# Designing a nanobody against a Bacillota alpha/beta hydrolase

The target, an alpha/beta hydrolase from Bacillota or possibly one domain of it: MKTTKFYLAKIPVIIWSVESDKVFIYVHGKMSNKESAKLFASIAQSRGYQTISFDLPEHGERKDENYRCNVFNGVFDLRQISAYALANWKTVSLYACSLGAYFSLQAYKDCINCRYGISYQKYV

The starting nanobody, numbered sequentially rather than by an antibody scheme: QVQLVESGGGLVQAGDSLRLACAASGIIFSLSAIGWFRQAPGKEREYIARIGFNGSTTYYADSVKGRYTISRDNAKNTAYLQMNSLKPEDTANYYCAAAGVTEDGGTISGFNYWGQGTQVTVSS

Co-folded model of the target and the binder:
């Protein structure tokens, strides 16, 4: 499966799968990382979706940062990923687990009003 | 030092075509979305078109849909706006904007960075 790895404002990111106009934002749960999206991404690819995953604060590549995994930092990071996704894909959907779902619920009450007209689908 | 430089504006007659270019530096162009905005005198800035980093995802405002085509050439770090069937109402200063990843590892969020603009004037 094709992957592109980069940093978005120090957030480690993986974009999974071949090019599409549809993407899932994958938000991992506690004790996990951006690589945990691999199985989800393969299923999403079979349905014509790309997946973008990232490391939450204190997870994956970010364990040595003094940037704490709290609601303020988690929501801020998710908003940056969401803004990137909304700029680059026509359809943006969400898949979120546990801690990631908590941050997503907080982030979406503000992001729903973005001008780009994106439909969010949530799975908790 | 991100720079976005618009070119290709000018004075044309109604019904004419123009092609604007947006040359980008200081960003990772292949990971960044490019948008076009315009601002007529005394009016608010209007978001008119966007192309995602992969080139296959586009957006057009209803005011320009069917007449404008956005494209990109990642090898030249340049995006284009082809404007056909121009109307006097299209008279504005046209700005390109970026959303994505900068070369120094930062980010531009939500199309918050614009070039200087290029003037398009359409006479009847």
């Amino acid at each position: 499966m094709k992957t592109t790895k980069f940093y978005l404002a120090k957030i480690p990111v993986i974009i999974w799968s071949v090019e599409s106009d549809k993407v899932f934002i994958y938000v991992h749960g506690k004790m996990s990382n951006k690589e945990s999206a691999k199985l989800f991404a393969s299923i999403a690819q079979s349905r014509g979706y790309q997946t973008i995953s990232f490391d939450l604060p204190e997870h994956g590549e970010r364990k040595d940062e003094n940037y704490r995994c709290n609601v303020f930092n988690g929501v801020f990071d998710l908003r940056q990923i969401s803004a990137y996704a909304l700029a680059n894909w026509k359809t943006v959907s969400l898949y979120a687990c546990s801690l990631g779902a908590y941050f997503s619920l907080q982030a979406y009450k503000d992001c729903i009003n973005c001008r780009y007209g994106i439909s969010y689908q949530k799975y908790v | 030092q991100v720079q976005l430089v618009e070119s290709g504006g000018g004075l044309v007659q109604a019904g004419d075509s123009l092609r604007l270019a947006c040359a980008a530096s200081g960003i990772i162009f292949s990971l960044s979305a490019i948008g076009w905005f315009r601002q007529a005198p005394g009016k608010e800035r209007e978001y008119i078109a966007r192309i995602g980093f992969n080139g296959s995802t586009t957006y057009y405002a209803d005011s320009v849909k069917g007449r404008y085509t956005i494209s990109r050439d990642n090898a030249k770090n340049t995006a284009y706006l082809q404007m056909n069937s121009l109307k006097p109402e299209d008279t504005a200063n046209y700005y390109c904007a970026a959303a994505g990843v900068t070369e120094d590892g930062g980010t531009i969020s939500g199309f918050n960075y614009w070039g200087q603009g290029t003037q398009v004037t359409v006479s009847s």

All structures and outcomes described here were computed, and none was checked by experiment.

## CDR2 and the target's loops

Round 1 made the swap T57S in CDR2, and predicted affinity rose. Threonine had rested against target D21 and W89 and hydrogen-bonded to the backbone of target N88. Serine kept that bond, let go of W89 and added a hydrogen bond to D21, while binder A33 gained contact with N88. Losing the methyl group may have freed the hydroxyl to turn toward the aspartate. This design became the parent.

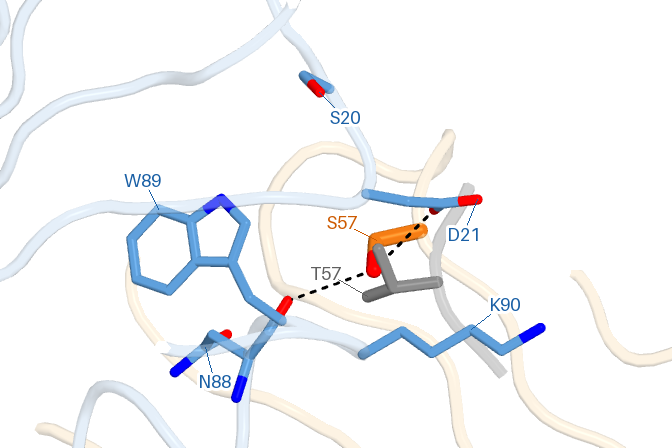
T57S, with the old side chain in gray, the new one in orange, and target residues including D21, N88 and W89 in blue. Dashes in these pictures mark polar contacts in a single prediction; a bond that most other predictions lack is treated as absent in the text.

## The target's strand and helix

Round 2 tried V101I + T107S in CDR3, and predicted affinity held about level. Isoleucine kept valine's contact with target F6 and also reached Y84. At binder position 107, serine retained target L8 but gave up A9. The changes may have offset each other or both mattered little, and neither was kept.

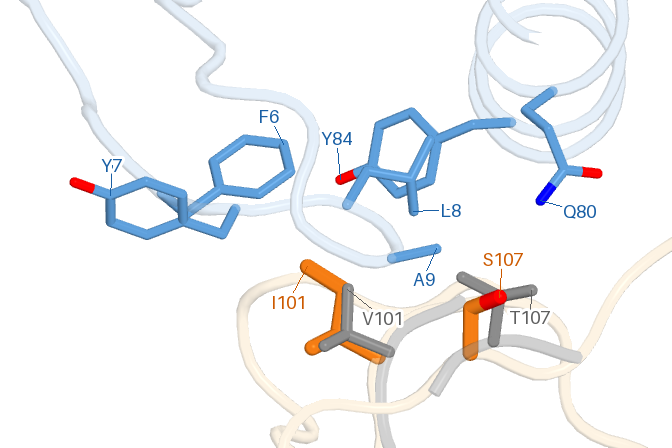
V101I + T107S beside target F6, L8, A9 and Y84.

With A33T in CDR1, round 3, predicted affinity fell sharply. Alanine had sat against A87 and N88 of the target helix, whereas the threonine variant could not be placed reliably. A side chain that branches so near the backbone probably needed more room than the helix left.

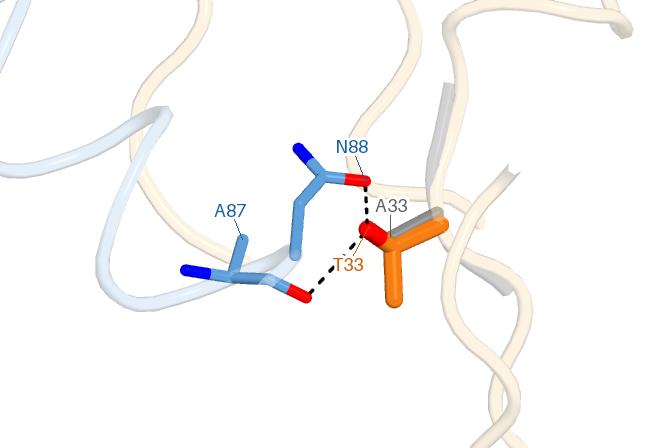
A33T with target A87 and N88.

Round 4, V101A, left predicted affinity essentially unchanged. Alanine still touched target F6. Elsewhere, binder F53 met target Y84, and binder N54 and G105 hydrogen-bonded to the backbones of target S20 and A9, respectively, while binder S57 stopped packing against target D21. The added contacts brought no net benefit, so the parent kept valine.

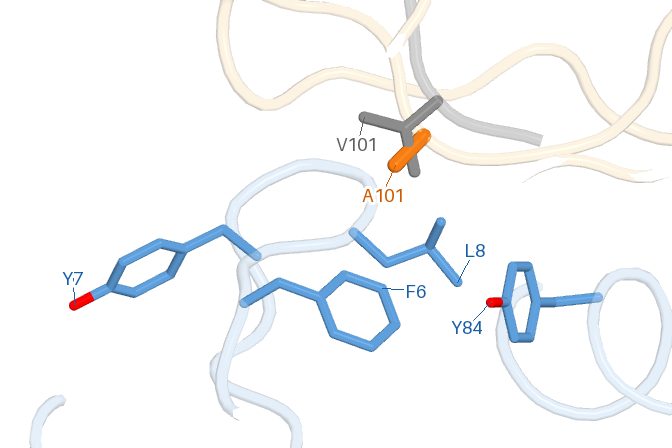
V101A near target F6, Y7, L8 and Y84.

In round 5, the CDR1 variant L31F was expected to be a much weaker binder. Leucine had leaned on target F6, with a backbone hydrogen bond to target Y84. Phenylalanine gave no dependable model of the complex. Both side chains are hydrophobic, which suggested that the ring's size or shape was at fault.

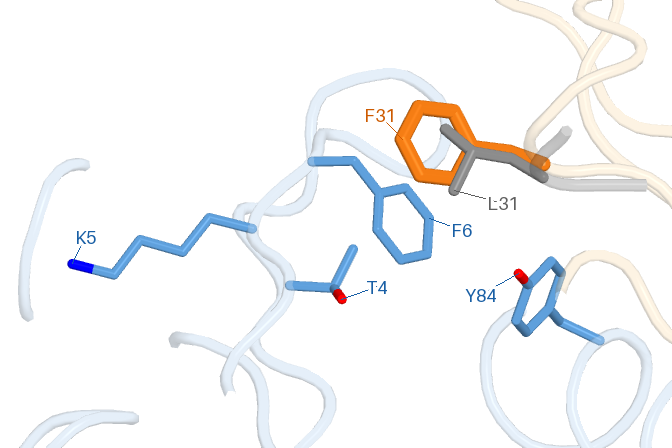
L31F alongside target T4, F6 and Y84.

## The edges of the interface

Round 6 introduced S56T in CDR2, with little effect on predicted affinity. Serine had only brushed target E19, S20 and D21, and threonine brushed the first two. So loose a contact plausibly left space for a methyl group without rewarding it. The parent stayed the same.

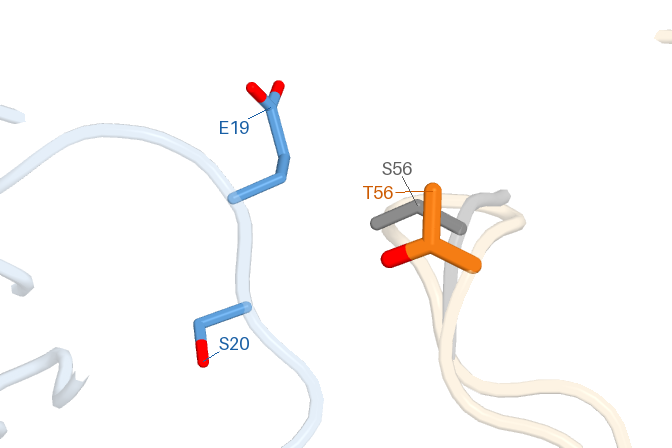
S56T next to target E19 and S20.

Predicted affinity decreased in round 7 with F111E in CDR3. The ring had lain against target A87, but glutamate found no lasting partner. Binder R50 picked up contact with A87, and binder A33 lost target N88. A carboxylate is costly to strip of water and was probably a poor match for alanine's methyl group.

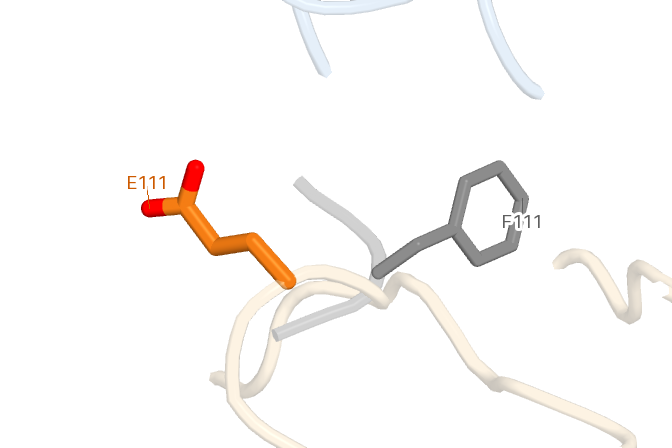
F111E, with the old binder laid onto the new pose and no target residue near enough to draw.

## Around target Y84 and N88

Round 8 placed G52F in CDR2, and predicted affinity fell steeply. Glycine had just grazed target N88, and with phenylalanine no convincing bound arrangement emerged. A large ring likely could not fit where there had been only a hydrogen atom.

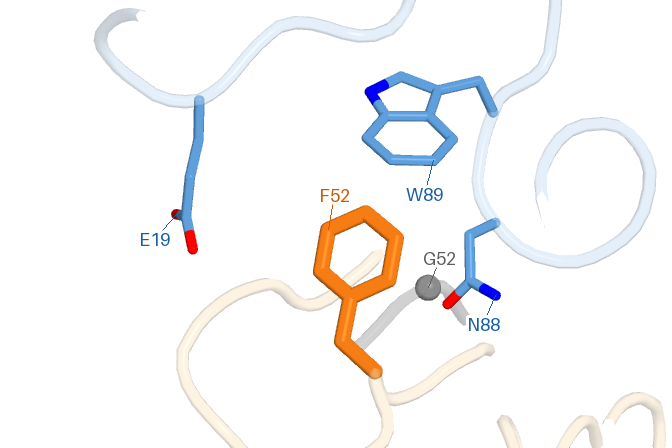
G52F with target E19, N88 and W89.

The round 9 design, G52Q + S57N, was expected to be a far weaker binder. In the parent, G52 lay near target N88, and S57 hydrogen-bonded to target D21 and the N88 backbone. The variant's position on the target was uncertain. Both swaps added bulk, so crowding was plausible, but neither could be blamed alone.

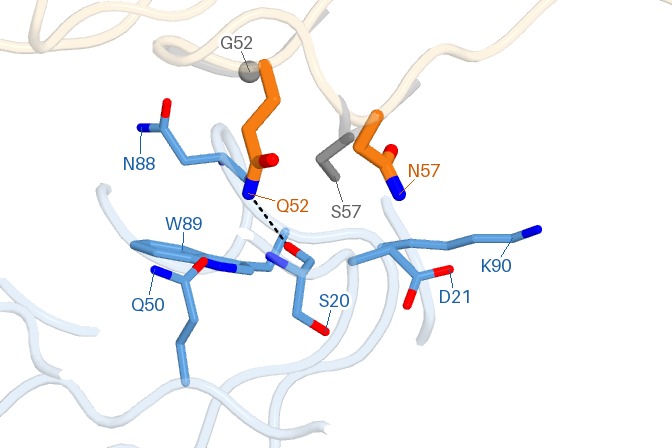
G52Q + S57N among target D21, N88, W89 and K90.

Round 10 combined L31Q + R50T, in CDR1 and CDR2, and predicted affinity decreased greatly. L31 had covered target F6, while R50 only skimmed target A87 through K90 in this parent. No trustworthy complex was obtained. A polar amide may have been a poor substitute for leucine against an aromatic ring, though losing arginine could also have contributed.

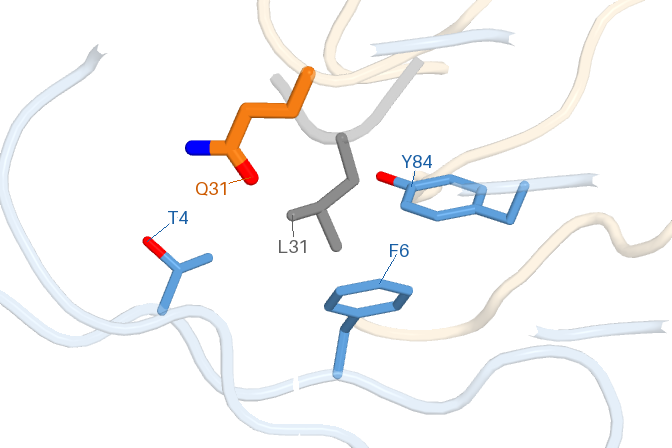
L31Q beside target T4, F6 and Y84.

In round 11, G100S in CDR3 made predicted affinity fall a long way. Glycine had lightly touched target Y84, and serine held no consistent contact. Binder A33 lost target N88, and binder S57 lost its packing on target D21 and its bond to the N88 backbone. New contacts with target A9, A87 and W89 did not compensate. These scattered changes suggested that glycine allowed a loop shape that helped seat the whole nanobody.

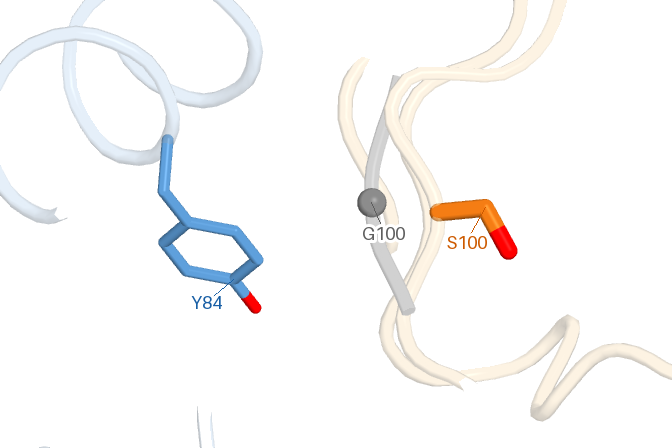
G100S next to target Y84.

Round 12 tested L31I + S32A in CDR1, and predicted affinity decreased sharply. L31 had engaged target F6 and Y84, while S32 had scarcely reached target N88. The variant could not be positioned with confidence. Isoleucine's earlier branch point may have spoiled the fit, or the serine hydroxyl may have supported the loop. The parent still carried only T57S.

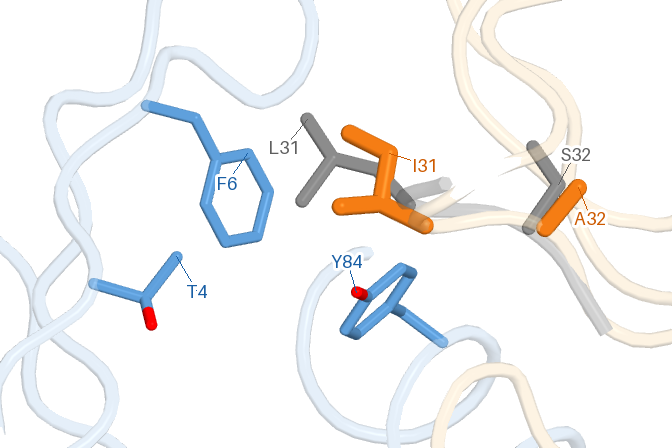
L31I + S32A with target T4, F6 and Y84.

Round 13 paired G52A + A99F, in CDR2 and CDR3, and predicted affinity increased. Both old residues had made only glancing contact with the target helix. Now A52 packed against target N88, and F99 spread over target A83, Y84 and A87. Binder R50, V101 and I108 gained packing on target A87, Y84 and L8, respectively, although binder A33 lost N88 and S57 lost its D21 packing and N88 bond. Filling space along the helix with nonpolar groups probably helped, but the share of each swap was unknown. Both entered the parent.

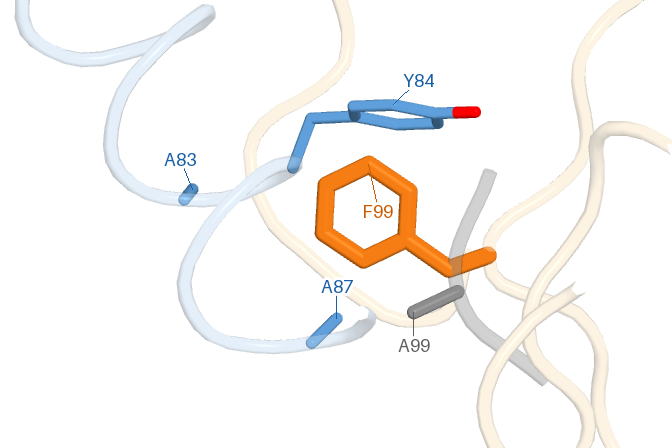
A99F against target A83, Y84 and A87.

With F53M in CDR2, round 14 gave a design expected to be a stronger binder. Like phenylalanine, methionine nestled against target N88 and W89 and made a backbone hydrogen bond to N88, so local contacts did not explain the gain. Farther away, binder L31 reached target T4, binder G105 formed a backbone-to-backbone hydrogen bond with target A9, and binder I108 lost target L8. The flexible side chain may have let the interface settle differently. This became the parent.

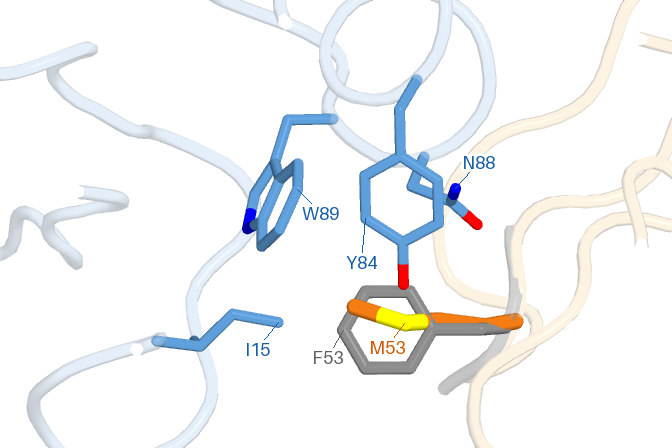
F53M among target I15, Y84, N88 and W89.

## CDR3 along target F6 to A9

Round 15 tried V101S, and predicted affinity fell heavily. Valine had contacted target F6 and Y84. Serine kept F6 and hydrogen-bonded to the backbone of target Y7, but the nanobody shifted and binder G105 lost its bond to target A9. Since alanine had been tolerated, albeit in an earlier parent, polarity seemed a likelier cause than small size.

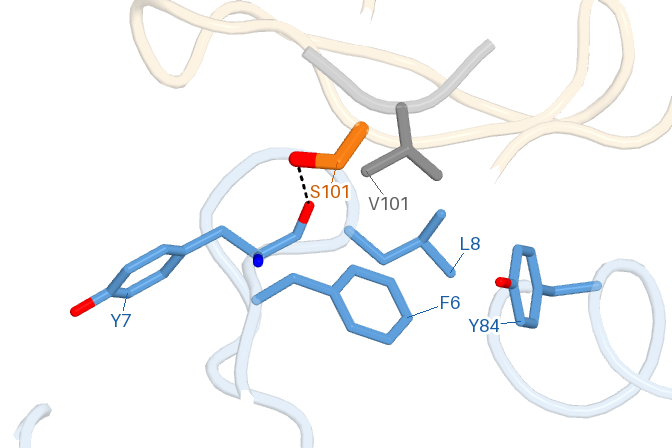
V101S near target F6, Y7, L8 and Y84.

The T107Y design of round 16 was expected to be a weaker binder. Threonine had only skirted target A9 in this parent, whereas tyrosine pressed on target L8 and A9. The nanobody moved, separating binder L31 from target T4 and binder V101 from target Y84, and breaking the G105 bond to A9. The ring apparently won local contact at the expense of the overall fit.

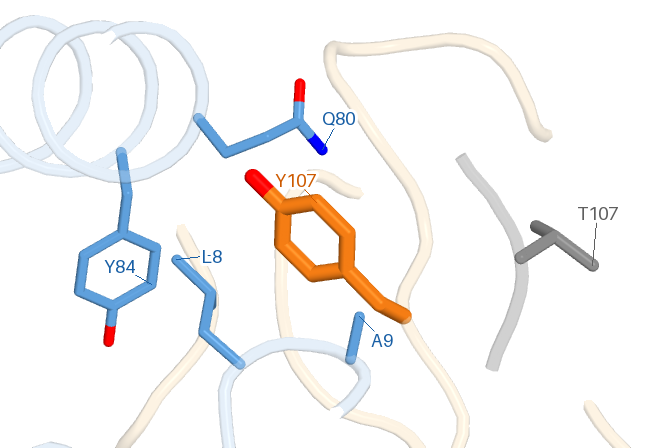
T107Y with target L8, A9, Q80 and Y84, the old binder laid onto the new pose.

## The target helix from Q80 to A87

Predicted affinity decreased with R50G + I108S in round 17. Arginine had packed against target A87 and hydrogen-bonded to its backbone, and glycine made no stable contact. In CDR3, serine touched target A9 and Q80 as faintly as isoleucine had. The contacts pointed to the missing arginine, though the swaps were not separated.

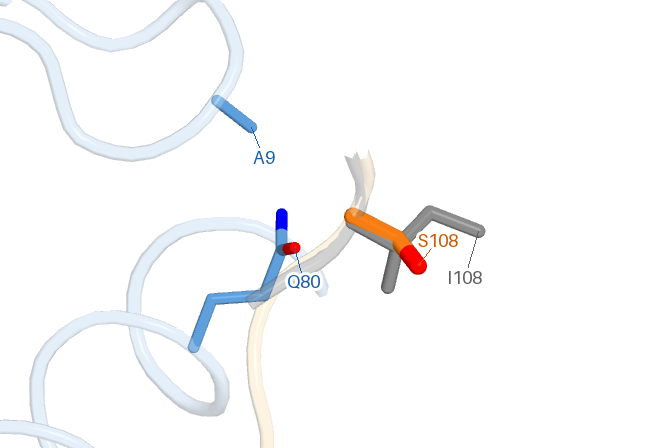
I108S beside target A9 and Q80.

Round 18 made the swap R50L, and predicted affinity fell drastically. Where arginine had held target A87, leucine yielded no credible bound structure. Its side chain cannot donate a hydrogen bond, and its branched shape may also have fitted badly, which would explain a larger loss than with the glycine-containing variant.

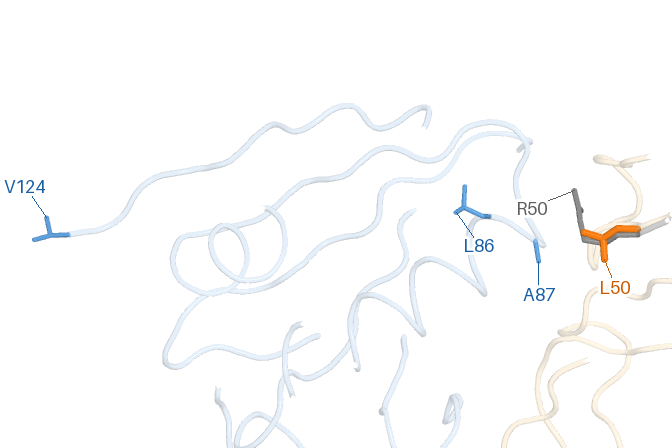
R50L with target L86, A87 and V124.

## What this target wants from a binder

The best design carried G52A + F53M + S57 in place of T57 + A99F, and was expected to be a far stronger binder than the starting nanobody, with a confidently modelled interface.

Its sequence: QVQLVESGGGLVQAGDSLRLACAASGIIFSLSAIGWFRQAPGKEREYIARIAMNGSSTYYADSVKGRYTISRDNAKNTAYLQMNSLKPEDTANYYCAAFGVTEDGGTISGFNYWGQGTQVTVSS

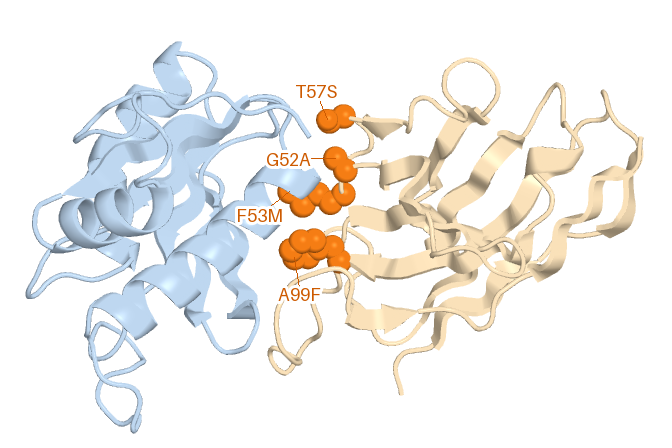
The whole final complex, with the target pale blue, the binder pale orange and the side chains that differ from the start as orange spheres.

The predictions favored close, mostly nonpolar packing along target A83 to W89. On the binder, that meant alanine at 33, alanine at 52 together with phenylalanine at 99, flexible methionine at 53, and arginine at 50 to bond with the target backbone. Serine was preferred to threonine at binder position 57, although it was not among the main final contacts.

Against target F6, the predictions favored leucine at binder position 31 and a nonpolar side chain at 101, with glycine beside it at 100. Binder N54 met target E19, and binder G105 and S109 hydrogen-bonded to target A9 and Q80, respectively, but these positions were never varied.

The predictions argued against extra bulk at binder position 33, aromatic rings at 31, 52 or 107, serine at 100 or 101, glutamate in place of F111, and removal of R50. They did not reward a new hydrogen bond or a broader local contact when it came with a shifted nanobody and lost contacts elsewhere.